# Swaps in a minibinder against PqqA binding protein

A lone histidine sits among several arginines at this site on PqqA binding protein from Alphaproteobacteria. An 88-residue minibinder was modelled against the site's strands and loops. Structures and binding outcomes alike were predicted, and nothing was measured.

Target sequence: MSVDPNEKPFLPRGVRLHFDKVRDDWVLLAPERAIRLDDIGLAILNELDGERSLSMIATSLAEKYGAPADQVATDCVEFLQSLVDRRFVELRQ

Starting binder: MKILERLVEEVKNRFSEIKLLVKEEDEVAILTKKYLIRFILDKKQNIVFVLIARKENIDNLDKLLLLVSFEADDYDYIIEKIEEALSQ

Predicted starting complex, target first:
């Protein structure tokens, strides 16, 4: 499923952004899977609220970090596409 | 009694020597002789994540003996699955 920038990404029930105190790093926990996050992935996931579209989130991140908007949008699409494919993130209209 | 407190008591009843590496209201990490056992409570969703690793595999999220989320009210089922994982 291709990510549409007008859709609103969210973490579904059972998926949690969690600071692992044993390993001192951030992980994304799901019912039977977990992945480590880097700073970019963490920044994107912290913006997910199920109410803003991907394009609005990318604009907000570009402003927050003073980064080129089209590069941030590309990075957000690539990151979120991988998580949608792996069922860590869902999209709603 | 909170679900995490009850789960910790079951681990203490099963293992003679344990060390609590993390003891928070919504997160516990327990080191036994062979295993690292973690319980993570998501209060908003009423879900408990249970992670169990052999000590030699603590740093490898792909080699966990157990990584499962449960409804927090399913105490007996959670214990059953923990026991299944530890008997491997």
């Amino acid at each position: 499923m291709s990510v549409d920038p007008n859709e609103k990404p969210f973490l579904p029930r059972g998926v949690r952004l969690h600071f692992d105190k044993v390993r001192d790093d951030w992980v994304l926990l799901a019912p039977e899977r977990a992945i480590r996050l880097d700073d970019i992935g963490l920044a994107i996931l912290n913006e997910l609220d199920g109410e803003r579209s991907l394009s609005m989130i990318a604009t907000s991140l570009a402003e927050k970090y003073g980064a080129p908007a089209d590069q941030v949008a590309t990075d957000c699409v690539e990151f979120l596409q991988s998580l949608v494919d792996r069922r860590f993130v869902e999209l709603r209209q | 009694m909170k679900i995490l407190e009850r789960l910790v008591e079951e681990v203490k009843n099963r293992f003679s020597e344990i060390k609590l590496l993390v003891k928070e209201e919504d997160e516990v990490a327990i080191l036994t002789k062979k295993y690292l056992i973690r319980f993570i409570l998501d209060k908003k969703q009423n879900i408990v994540f249970v992670l169990i690793a052999r000590k030699e595999n603590i740093d490898n999220l792909d080699k966990l003996l157990l990584l499962v989320s449960f409804e927090a009210d399913d105490y007996d089922y959670i214990i059953e699955k923990i026991e299944e994982a530890l008997s491997q």

Each step made swaps in the working design, the best binder so far, and was compared with it.

## Step 1: A to F at position 29, D to Y at 42, L to I at 61

Binder A29 grazed target V22, D42 formed a salt bridge with target R16, and L61 rested on target A34 and I35. Predicted affinity was much lower. The variant could not be placed reliably, so contacts offered no explanation.

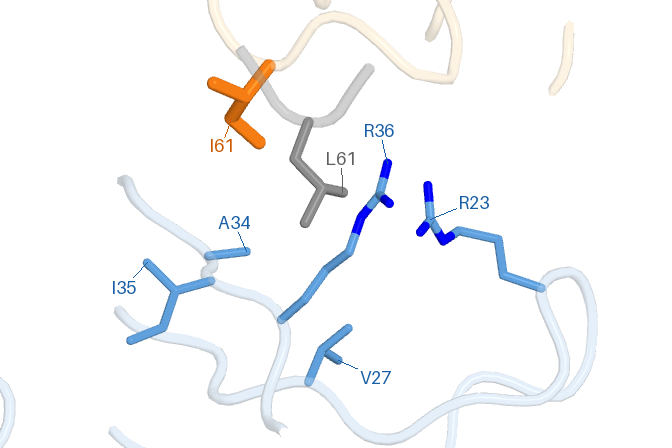
L to I at position 61, overlaid on the earlier pose, with the old side chain gray, the new orange, and target A34, I35 and R36 blue. Only one of the repeated predictions is pictured each time, with dashes for its possible hydrogen bonds; the description keeps to bonds found in a majority of the models.

## Step 2: E to D at position 27, L to R at 41, L to F at 67

Binder E27 hydrogen-bonded to target H18, L41 brushed target R16, and L67 lay against target E32, R33 and A34. Predicted binding was sharply reduced. No dependable pose emerged, leaving the cause open.

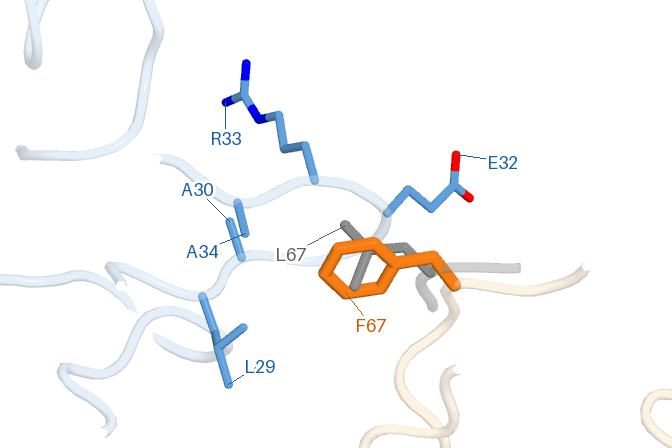
L to F at position 67, beside target E32, R33 and A34.

## Step 3: L to P at position 67, V to G at 68

On the binder's fifth strand, L67 covered target E32 through A34, and V68 skimmed target P31. Predicted affinity was much higher, and this became the working design. P67 kept target E32 and R33, G68 grazed target A30 and P31, and binder L51 gained packing against target L29. The smaller pair may have let the sheet settle closer.

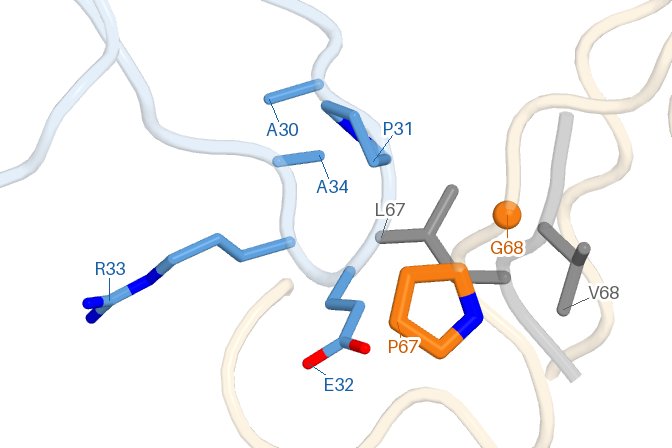
L to P at position 67 and V to G at 68, along target A30 through A34.

## Step 4: E to K at position 27, A to E at 29, L to V at 61

Binder E27 engaged target H18 and K21, A29 grazed target V22, and L61 covered target A34 through R36. The predicted effect was strongly negative. K27 faced the like charge of target K21, which lost its contacts with binder V22 and E24, suggesting repulsion. E29 found no steady partner, and V61 missed target I35.

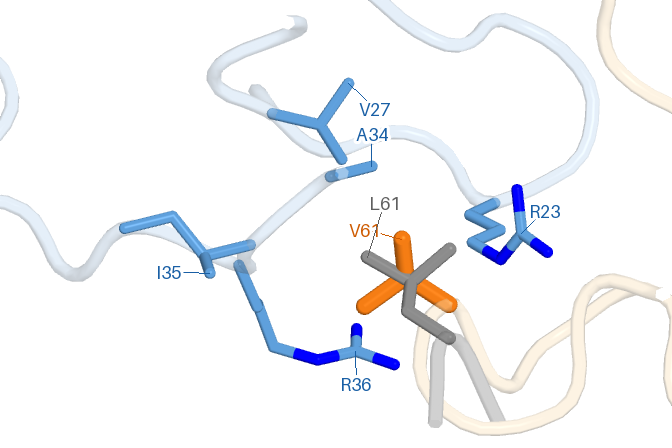
L to V at position 61, near target V27, A34 and I35.

## Step 5: V to E at position 22, F to Y at 49

Binder V22 touched target K21, while F49, on the fourth strand, lay against target G14, R16 and L29. The swaps were predicted to weaken binding. Both replacements kept those contacts, leaving the loss unexplained, though burying tyrosine's hydroxyl may be costly.

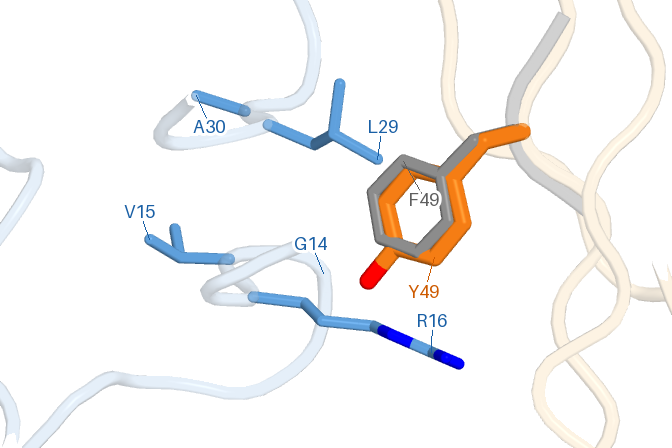
F to Y at position 49, beside target G14, R16 and L29.

## Step 6: P to I at position 67, E to D at 71

Binder P67 rested on target E32 and R33, and E71 paired with target R13. Predicted binding was reduced. I67 added target A34, but D71 lost the salt bridge, probably because aspartate has less reach.

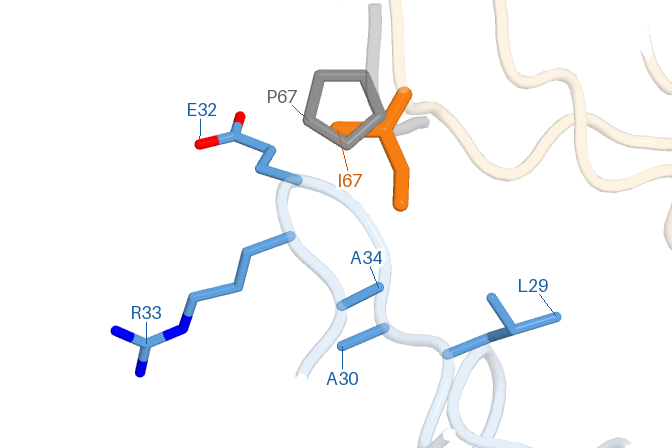
P to I at position 67, near target E32, R33 and A34.

## Step 7: V to L at position 22, I to V at 58, L to R at 61

Binder V22 touched target K21, I58 brushed target R23, and L61 covered target A34 through R36. Predicted affinity was far lower. L22 kept its contact, and V58's backbone hydrogen-bonded to target R23. R61 formed salt bridges with target D20 and D25, but nearness to positive target R23 and lost packing on I35 and R36 may have outweighed them.

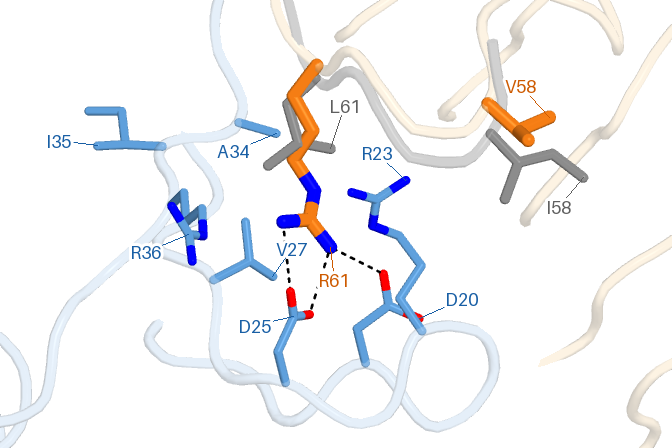
L to R at position 61 and I to V at 58, among target D20, R23 and D25.

## Step 8: I to V at position 18, A to S at 29

Binder loop residue I18 had no steady target contact, and A29 grazed target V22. Predicted binding was essentially unchanged, and neither swap was kept. Contacts stayed similar, as might be expected of mild peripheral changes.

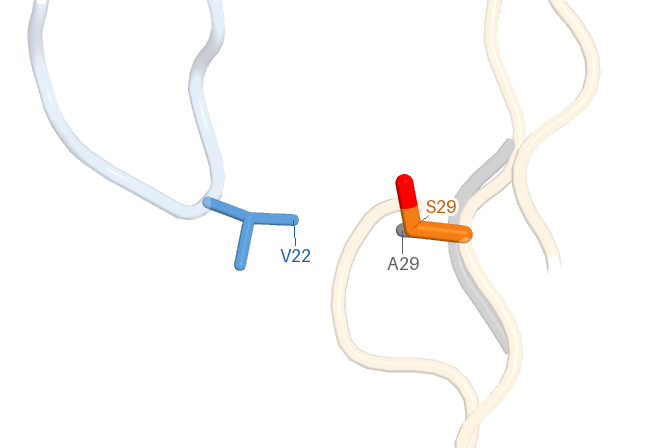
A to S at position 29, near target V22.

## Step 9: I to V at position 47, L to R at 64

Binder I47 leaned on target R13, and loop residue L64 skimmed target A34. The pair was predicted to weaken binding greatly. V47 still met target R13 and R64 packed against target A34, so contacts did not explain the drop.

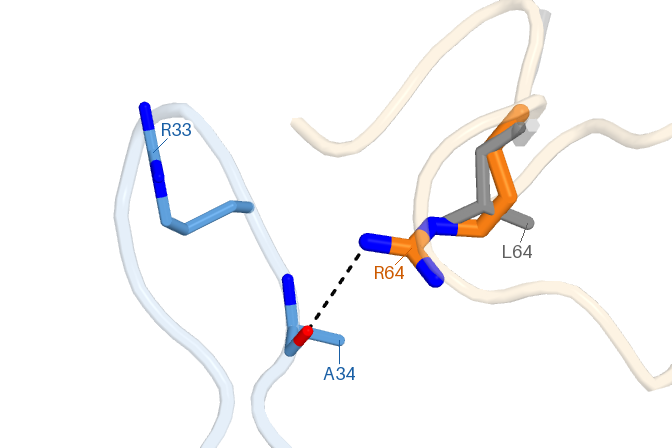
L to R at position 64, beside target R33 and A34.

## Step 10: I to E at position 47, L to M at 51, D to Y at 59

Binder I47 and L51 packed against target R13 and L29 respectively, while D59 brushed target R23. The predicted effect was negative. Y59 engaged target R23 and R36, but E47 and M51 gave up the old packing, and binder Q45 lost its hydrogen bonds. Those losses probably dominated.

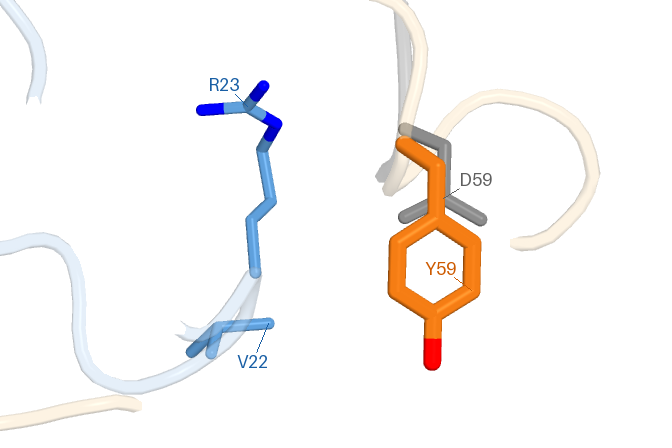
D to Y at position 59, near target V22 and R23.

## Step 11: E to D at position 24, N to W at 46

Binder E24 paired with target K21, and N46 grazed target R13. Predicted affinity stayed about level, and the working design stood. D24 preserved the salt bridge and W46 made little contact, suggesting either acid can serve at 24.

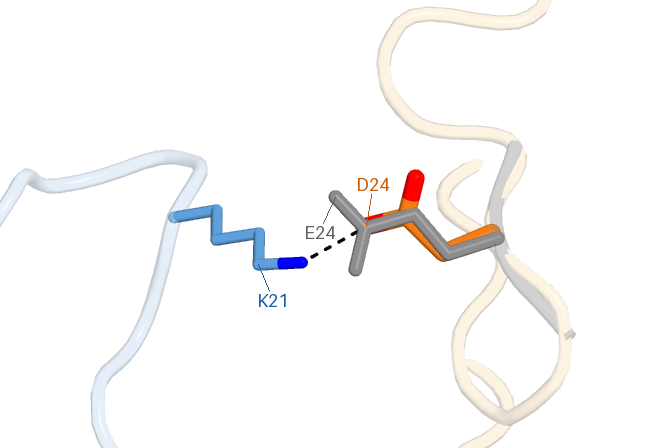
E to D at position 24, beside target K21.

## Step 12: E to A at position 24, E to L at 27, E to D at 71

Binder E24 and E27 paired with target K21, E27 also hydrogen-bonded to target H18, and E71 paired with target R13. Predicted binding was greatly reduced. L27 packed against target H18 and K21, but this probably could not replace the salt bridges lost at each position.

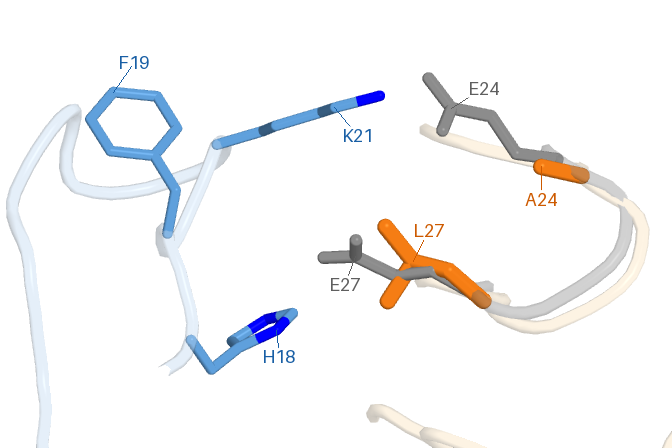
E to L at position 27 and E to A at 24, near target H18 and K21.

## Step 13: I to M at position 47, F to I at 49

Binder I47 touched target R13, and F49 covered target G14, R16 and L29. A large negative effect was predicted. M47 reached target R13 and G14, while I49 kept only target R16 and L29. A branched chain may cover this patch less well than a flat ring.

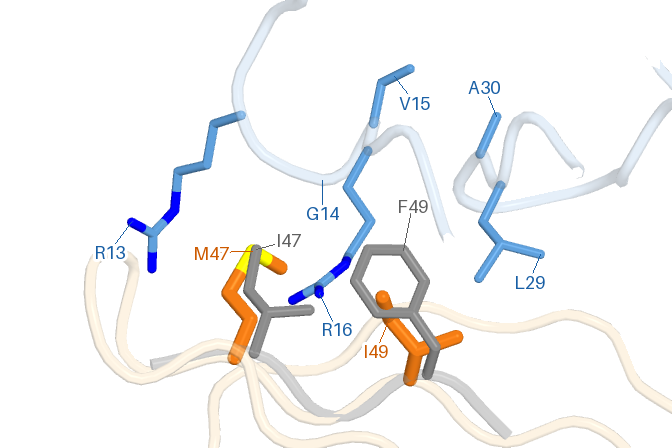
F to I at position 49 and I to M at 47, beside target R13, G14, R16 and L29.

## Step 14: D to P at position 42, L to D at 61

Binder D42 paired with target R16, and L61 lay along target A34 through R36. Predicted affinity was much lower. P42 lost the salt bridge, while D61 gained one with target R23 but left target I35 and R36. Either loss could have been responsible.

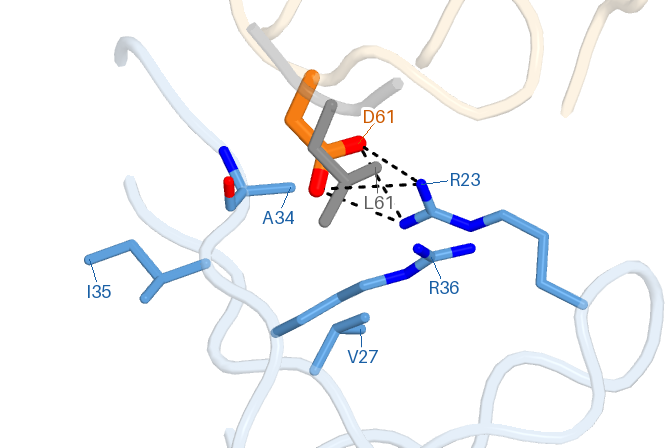
L to D at position 61, near target R23, A34 and I35.

## Step 15: E to R at position 24, F to Y at 49

Binder E24 paired with target K21, and F49 rested on target G14, R16 and L29. These swaps were predicted to weaken binding. Y49 added a hydrogen bond to target G14's backbone, but R24 put positive charge beside target K21, probably turning attraction into repulsion.

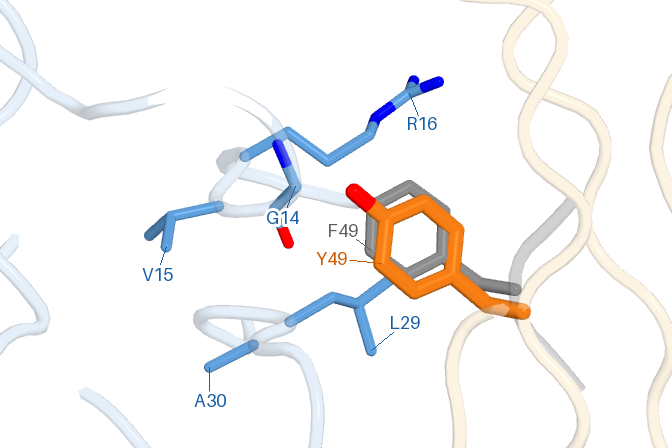
F to Y at position 49, with target G14, R16 and L29.

## Step 16: R to E at position 38, Q to W at 45, S to A at 69

Binder R38 paired with target D20, Q45 hydrogen-bonded to target R13 and G14, and S69 shared a backbone hydrogen bond with target P31. Predicted binding was improved, and all three swaps entered the working design. E38 formed a salt bridge with target R23 despite lying near acidic target D20. W45 retained target R13, A69 packed against target P31, and binder I58 settled onto target R23. Engaging that arginine may have helped, though no swap was isolated.

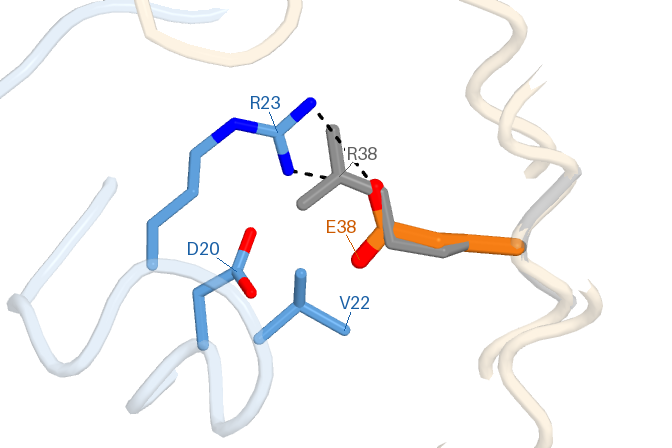
R to E at position 38, beside target D20, V22 and R23.

## Step 17: E to Y at position 27, P to A at 67

Binder E27 contacted target H18 and K21, and P67 touched target E32 and R33. The predicted effect was roughly neutral, and neither swap was kept. Y27 packed against target H18 and K21 and hydrogen-bonded to target D20 and K21's backbone, while A67 held only target R33. Gains and losses may have cancelled.

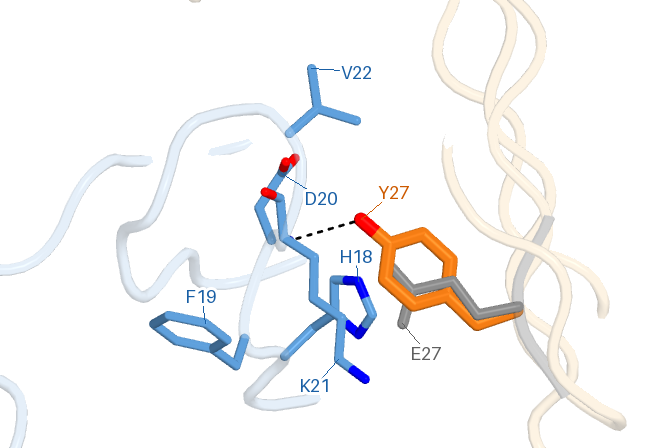
E to Y at position 27, near target H18, D20 and K21.

## Step 18: D to T at position 42, L to P at 61

Binder D42 paired with target R16, and L61 nestled among target R23, V27 and A34 through R36. Predicted affinity was far lower. T42 traded the salt bridge for a hydrogen bond, P61 kept only target A34 and R36, and binder E27 lost its bond to target H18. Reduced packing and charge pairing were plausible causes.

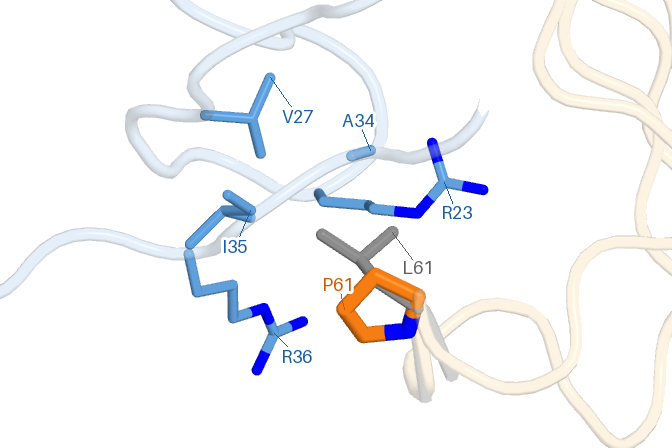
L to P at position 61, among target R23, V27 and A34 through R36.

## The final design

The best design came from step 16 and also carried the swaps of step 3. Its predicted affinity was much higher than the starting binder's, with a confidently modelled interface.

Final binder: MKILERLVEEVKNRFSEIKLLVKEEDEVAILTKKYLIEFILDKKWNIVFVLIARKENIDNLDKLLLPGAFEADDYDYIIEKIEEALSQ

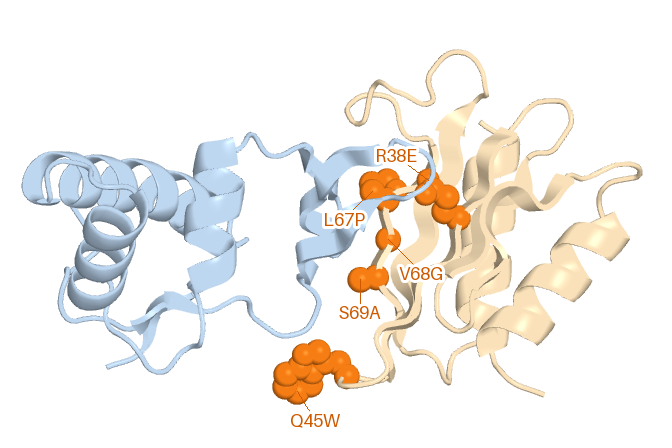
The final complex, with the target pale blue, the binder pale orange, and side chains differing from the start as orange spheres.

## What this target wants

The predictions favored binder acids at 24, 38, 42 and 71, facing target K21, R23, R16 and R13 respectively. Aspartate sufficed at 24, whereas 71 appeared to need glutamate's reach. Glutamate or tyrosine suited binder position 27, beside target H18.

For packing, they favored binder I47 against target R13, F49 and L51 over target L29, and L61 against target A34 through R36. Compact binder residues at 67 through 69 suited the turn around target P31.

The predictions argued against positive charge near target K21 and against replacing binder D42, I47, F49 or L61. Because swaps always came in groups, these preferences remain inferences.